# Nanobody design against a DUF3343 protein

The target is a DUF3343 domain-containing protein from Aminiphilus: MPLTSVPWVYALFVTASDGMRLAAELKRRGTACTLCPTPRHLAKSCGLALRFAPEDEAAVRAAASSVAVEARYVREASEERGLAP

The starting nanobody, numbered sequentially along its chain: QVQLVETGGGLVQPGGSLRLSCTASGFTFRRAITTWYRQAPGKQRELVAVIIEWFGFTNYTDSVRGRFTISRDNTKNMVYLQMNSLKPEDTAVYYCNVFQTTSWGQGTQVTVSS

Folding the sequences together gives this model.
């Protein structure tokens, strides 16, 4: 069933190691997020991204700071994941 | 309870090859994010490779890209790390890890020496 676009935020990383480190920290904190390939129209780097809901961005940024992970954040919609939880 | 077993390590000369295997009990790799990490003496554990099965996605740390290949065999419920063109800097204990369960095995030693 097609849905109207549901906005997602992607955290993009210089290295896959940074992506895995932030994902592990978010898992410890209970923050919902998904490891995924960087969407093709966004990728110019390592290709691993974290996807999360816009309302969680502050929590994700705080976690990234706490584990010293630098990320670039981009807001995008994804039709494969357009259903809300 | 998920248990992971790494095998395939050993002593090899520079330029040689090894294939590491990760098997699991109580878990299937079909819907897993599986990683290989390595830890050399006195160093922090570092990511080597990752596979996200349902995207057909693999990625590697820069120092092994082009030399190592992570792959999966659904029929045997196994994940592999093919290591070619081995260097002394690759000497470490290699661990597989399943992100969804935070499960770790005991590791397998890889030693690359003349």
């Amino acid at each position: 069933m097609p849905l109207t676009s549901v906005p997602w935020v992607y955290a993009l990383f210089v290295t896959a190691s940074d992506g895995m480190r932030l994902a592990a920290e978010l898992k410890r904190r209970g923050t919902a997020c998904t490891l995924c390939p960087t969407p093709r129209h966004l990728a110019k780097s390592c290709g691993l991204a974290l996807r999360f809901a816009p309302e969680d961005e502050a929590a994700v940024r705080a976690a990234a700071s706490s584990v010293a992970v630098e990320a670039r954040y981009v807001r995008e919609a994804s039709e494969e994941r357009g259903l809300a939880p | 309870q998920v248990q992971l077993v790494e095998t395939g390590g050993g002593l090899v000369q520079p330029g040689g090859s090894l294939r590491l295997s990760c098997t699991a009990s109580g878990f299937t790799f079909r819907r897993a994010i599986t990683t290989w990490y390595r830890q050399a003496p006195g160093k922090q554990r570092e990511l080597v490779a990752v596979i996200i099965e349902w995207f057909g996605f693999t990625n590697y740390t820069d120092s092994v890209r082009g030399r190592f290949t992570i792959s999966r065999d659904n029929t045997k419920n196994m994940v592999y790390l093919q290591m070619n063109s081995l260097k002394p800097e690759d000497t470490a204990v290699y661990y597989c890890n399943v992100f969804q369960t935070t499960s770790w095995g005991q590791g397998t030693q890889v030693t690359v020496s003349s």

All structures and binding outcomes here are computed predictions, not measurements.

## The target's helical face

The first variant is F99->Y, in the binder's CDR3, where F99 rests against target A23, A24, K27 and L35. Predicted binding deteriorates sharply versus the running best, the starting design. No reliable pose emerges, but the added hydroxyl probably fits poorly on this largely nonpolar patch.

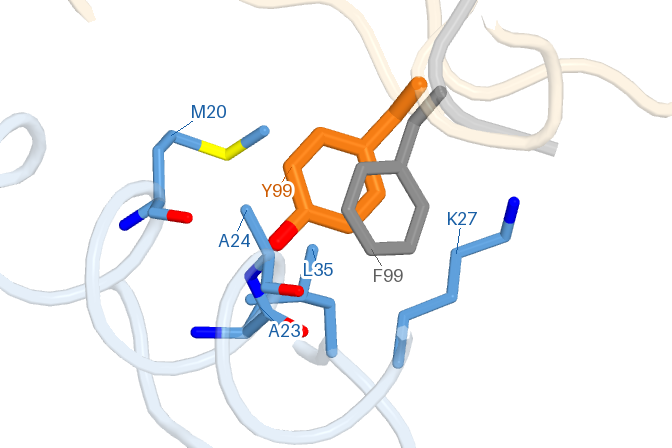
F99->Y overlaid on the earlier pose near target M20, A23, A24, K27 and L35, with the old side chain gray, the new one orange and target residues blue. Only one of the repeated predictions is pictured each time, with dashes for its possible hydrogen bonds; only those that persist from model to model count as bonds in the text.

Binding is next evaluated for T35->I, at a CDR1 position touching target M20, and the change is predicted to hurt badly. The complex cannot be modelled with confidence. Isoleucine generally suits a methionine neighbor, so its extra bulk may be the problem.

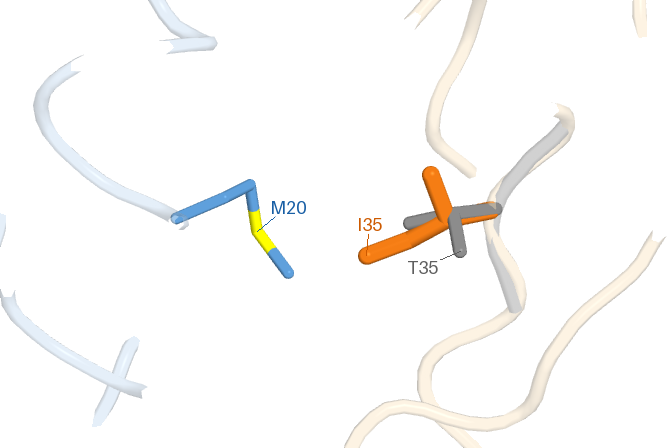
T35->I overlaid on the earlier pose beside target M20.

## CDR2 and the aromatic contacts

In CDR2, binder F57 lies against target P37, G47 and L48. My read of the prediction for F57->W is a loss in affinity. The pose is uncertain, though the double ring may be too large for this spot.

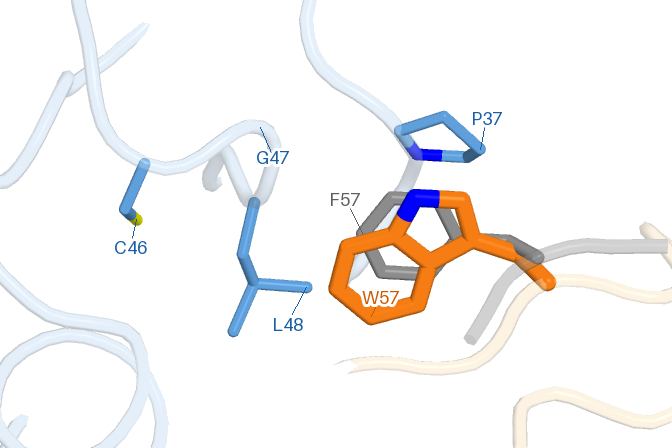
F57->W with target P37, C46, G47 and L48.

The F57->Q substitution, at the same site, greatly reduces predicted affinity. Again there is no dependable pose. A flexible, polar glutamine probably cannot replace a flat ring against proline and leucine.

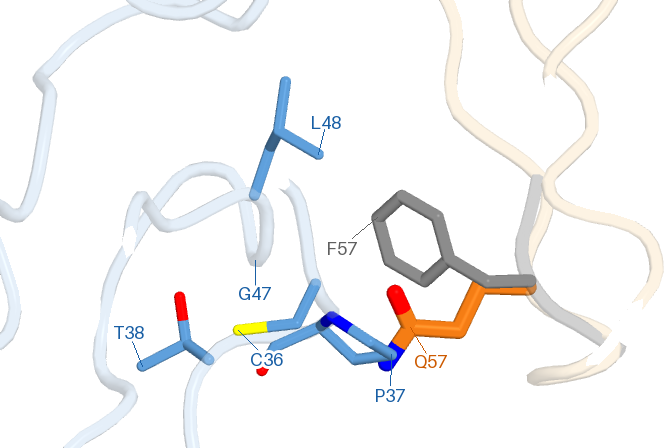
F57->Q overlaid on the earlier pose near target P37, G47 and L48.

Within the binder's CDR3, F99->A removes the ring that meets target A23, A24, K27 and L35, and computed affinity decreases steeply. The binder has no convincing placement, likely because a methyl group leaves most of that patch uncovered.

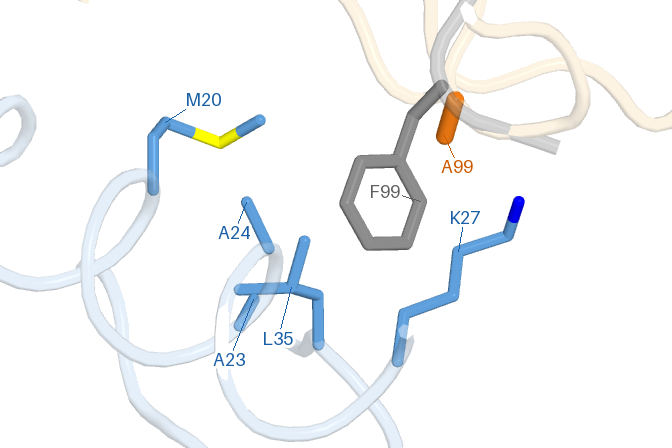
F99->A overlaid on the earlier pose near target A23, A24, K27 and L35.

Binder F55, in CDR2, covers target C36 and P37. What F55->S produces is much weaker predicted binding. No trustworthy pose results, and serine presumably offers too little nonpolar surface.

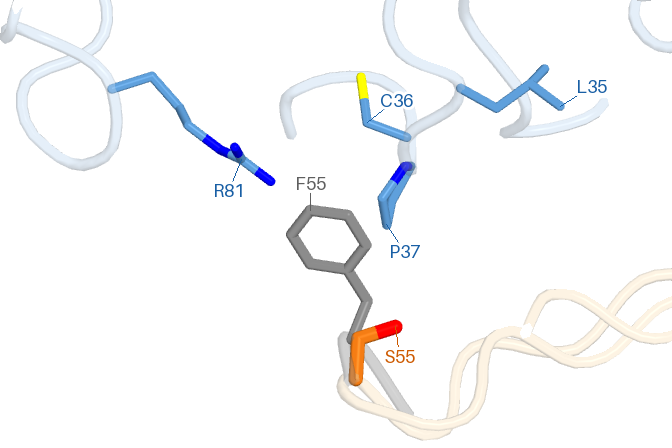
F55->S overlaid on the earlier pose near target L35, C36 and P37.

## The edges of the interface

G56->D alters a CDR2 residue with no consistent target contact: predicted binding improves, and this variant becomes the running best. D56 makes no consistent contact either, so the interface does not explain the gain. Aspartate may restrain the loop between F55 and F57.

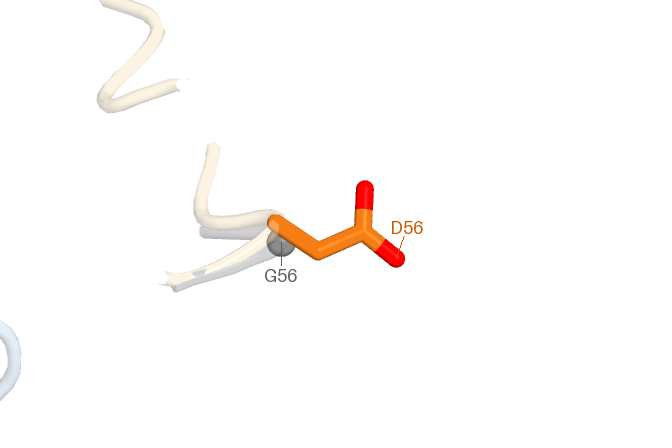
G56->D, with no target residue close enough to draw.

Binding is then evaluated for Q100->L, at a CDR3 residue that only grazes target K27, and the model says it hurts. L100 settles against K27, while binder F99 loses its own contact with that lysine. The leucine may displace a more useful partner.

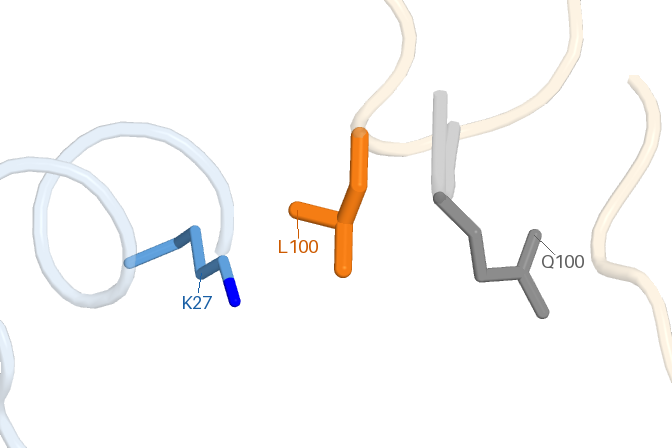
Q100->L beside target K27, with the old binder overlaid on the new pose.

Binder T102, also in CDR3, just brushes target K27 in the running best. My read on T102->D is a predicted gain in affinity, and it is carried forward. D102 remains at the fringe of K27. Attraction between opposite charges is plausible, although no salt bridge appears.

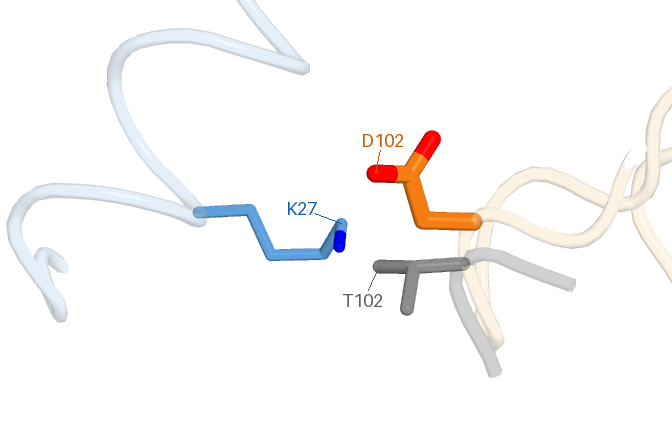
T102->D beside target K27.

## CDR2 along the target's strands

The F55->N substitution, replacing the ring on target C36 and P37, strongly reduces predicted affinity. N55 keeps only P37, and binder framework residue L47 loses target A16, although binder F99 gains a backbone hydrogen bond to target K27. As with serine, a small polar residue seems unable to cover this surface.

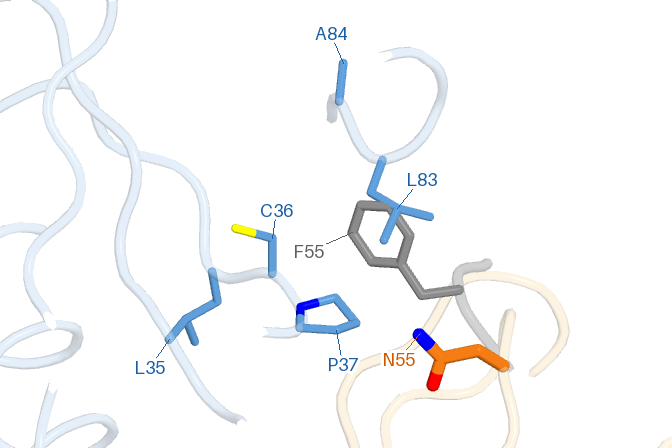
F55->N with target L35, C36 and P37.

Three CDR2 substitutions come together in I52->L, W54->E and F57->Y. Beforehand, I52 touches target L35 and C36, W54 has no lasting contact, and F57 meets target P37, G47 and L48. Together they increase the binder's predicted affinity, and all three enter the running best.

L52 keeps the old contacts and adds target L48, while E54 still has no lasting contact. Y57 retains the ring's packing and hydrogen-bonds to the backbone of target G47 and L48. Meanwhile, binder N59 loses its hydrogen bond to the target C46 backbone, and binder F99 leaves target L35. Fuller packing and the new hydroxyl could both help, but no substitution can be credited individually.

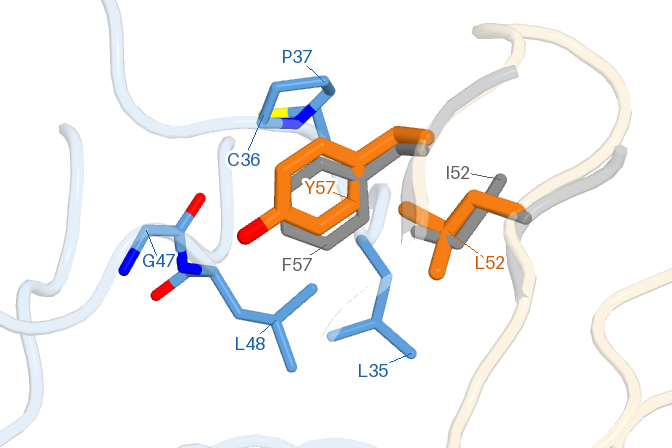
F57->Y and I52->L with target L35, C36, P37, G47 and L48.

## CDR3, CDR1 and target K27

Q100->L returns on this new background, where binder Q100 still only skims target K27. What it produces is weaker predicted binding. Once more L100 takes up K27 and F99 loses it, even though binder N59 regains its bond to target C46. The repetition supports the idea that leucine competes with F99.

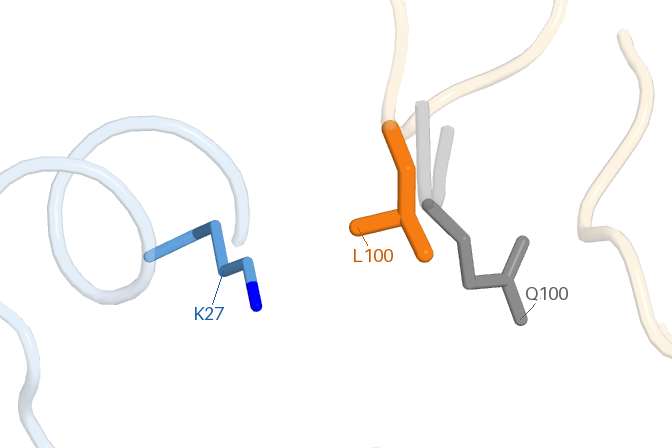
Q100->L beside target K27.

F29->V changes a CDR1 residue with no stable target contact: modelled binding improves, giving a new running best. V29 also lacks stable contact, yet binder Y57 gains a hydrogen bond to the target C46 backbone, and binder F99 and Q100 both gain backbone hydrogen bonds to target K27. The effect is presumably indirect, perhaps a shift in how the loops sit.

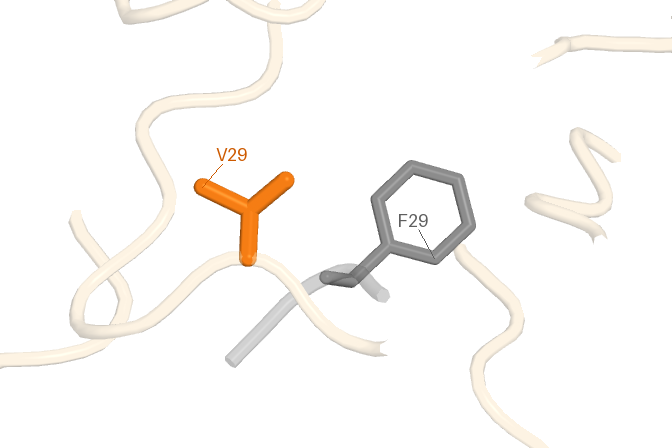
F29->V, with no target residue near enough to draw.

## Across CDR2 and CDR3

Binding is now evaluated for N59->S, F99->Y and Q100->R together. Binder N59 touches target A16, F99 covers target M20, A23, A24 and K27, and both F99 and Q100 make backbone hydrogen bonds to K27. The combination is predicted to hurt severely.

S59 hardly reaches A16, and R100 hardly reaches K27, a residue of like charge. Y99 contacts target A23 and L35 and hydrogen-bonds to the A23 backbone, but both bonds to K27 vanish. Binder T35 picks up target M20, while binder Y57 loses its packing on target L48 and its bonds to C46 and L48. F99->Y is a suspect, given its earlier result alone, but the others may contribute.

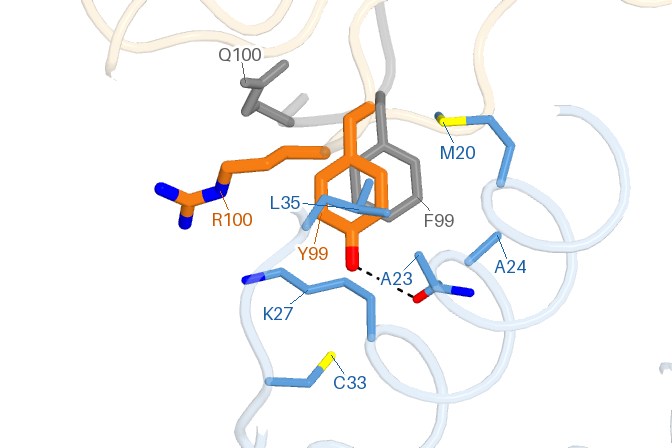
F99->Y and Q100->R with target M20, A23, A24, K27 and L35.

Another variant combines L52->A, F99->Y and D102->Y. Binder L52 touches target L35, C36 and L48, F99 occupies its helical patch, and D102 sits at the edge of target K27. My read of the prediction is a large loss in affinity. No credible pose remains to apportion blame. Reduced packing at 52, the hydroxyl at 99 and the lost charge at 102 could each matter.

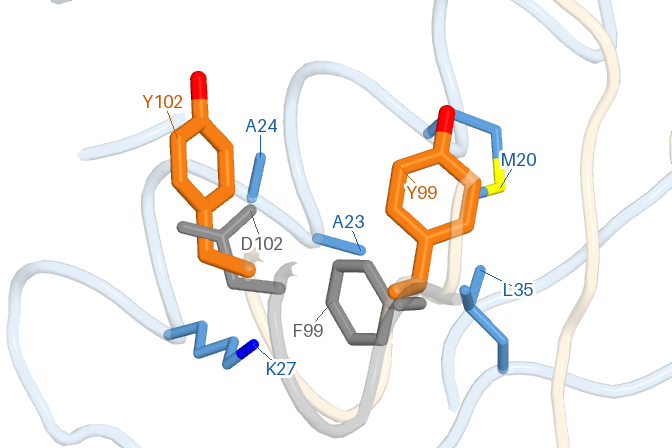
F99->Y and D102->Y overlaid on the earlier pose near target M20, A23, A24, K27 and L35.

The F55->L substitution, at the binder position covering target C36 and P37, greatly reduces predicted affinity. L55 holds only P37, binder L52 loses target L35, and binder Y57 loses its bond to target C46. Since leucine fares poorly alongside serine and asparagine, the ring's size and shape probably matter beyond hydrophobicity.

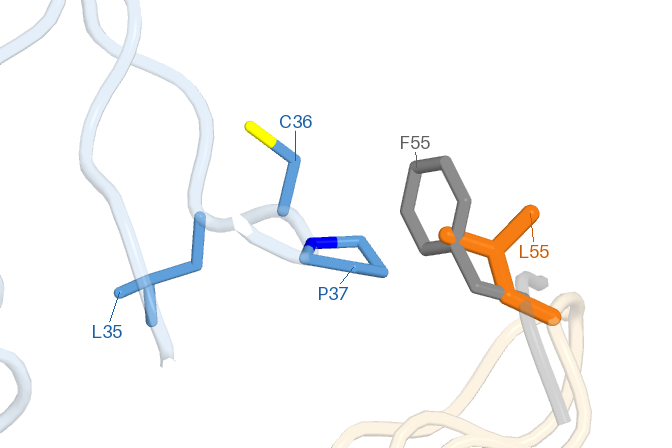
F55->L with target L35, C36 and P37.

## What this target wants

The best design carries F29->V, I52->L, W54->E, G56->D, F57->Y and T102->D. Its interface is confidently modelled, and its predicted binding far exceeds that of the start.

Its sequence is: QVQLVETGGGLVQPGGSLRLSCTASGFTVRRAITTWYRQAPGKQRELVAVILEEFDYTNYTDSVRGRFTISRDNTKNMVYLQMNSLKPEDTAVYYCNVFQTDSWGQGTQVTVSS

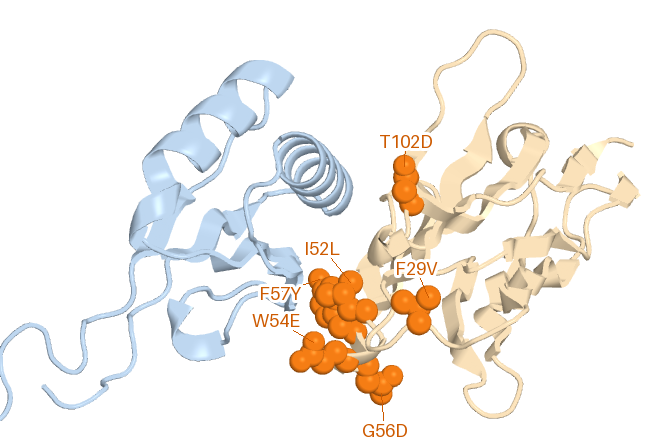
The final complex, with the target pale blue, the binder pale orange and changed side chains as orange spheres.

The predictions favor three aromatic anchors on the binder: phenylalanine at 99 against target M20, A23, A24 and K27, phenylalanine at 55 over target C36 and P37, and tyrosine at 57, hydrogen-bonded to the backbone of target C46, G47 and L48.

Around these, aliphatic binder residues I33 and L52 meet target L35, binder L47 covers target A16, S17 and M20, and binder N59 touches A16. Binder I33 and L47 are never varied, so their preferences are unknown. Away from the main contacts, the predictions favor valine at binder position 29 and aspartate at 56 and 102.

They disfavor tyrosine or alanine at binder position 99, nonaromatic residues at 55, tryptophan or glutamine at 57, isoleucine at 35, and leucine at 100, where a new contact with target K27 comes at the apparent expense of F99.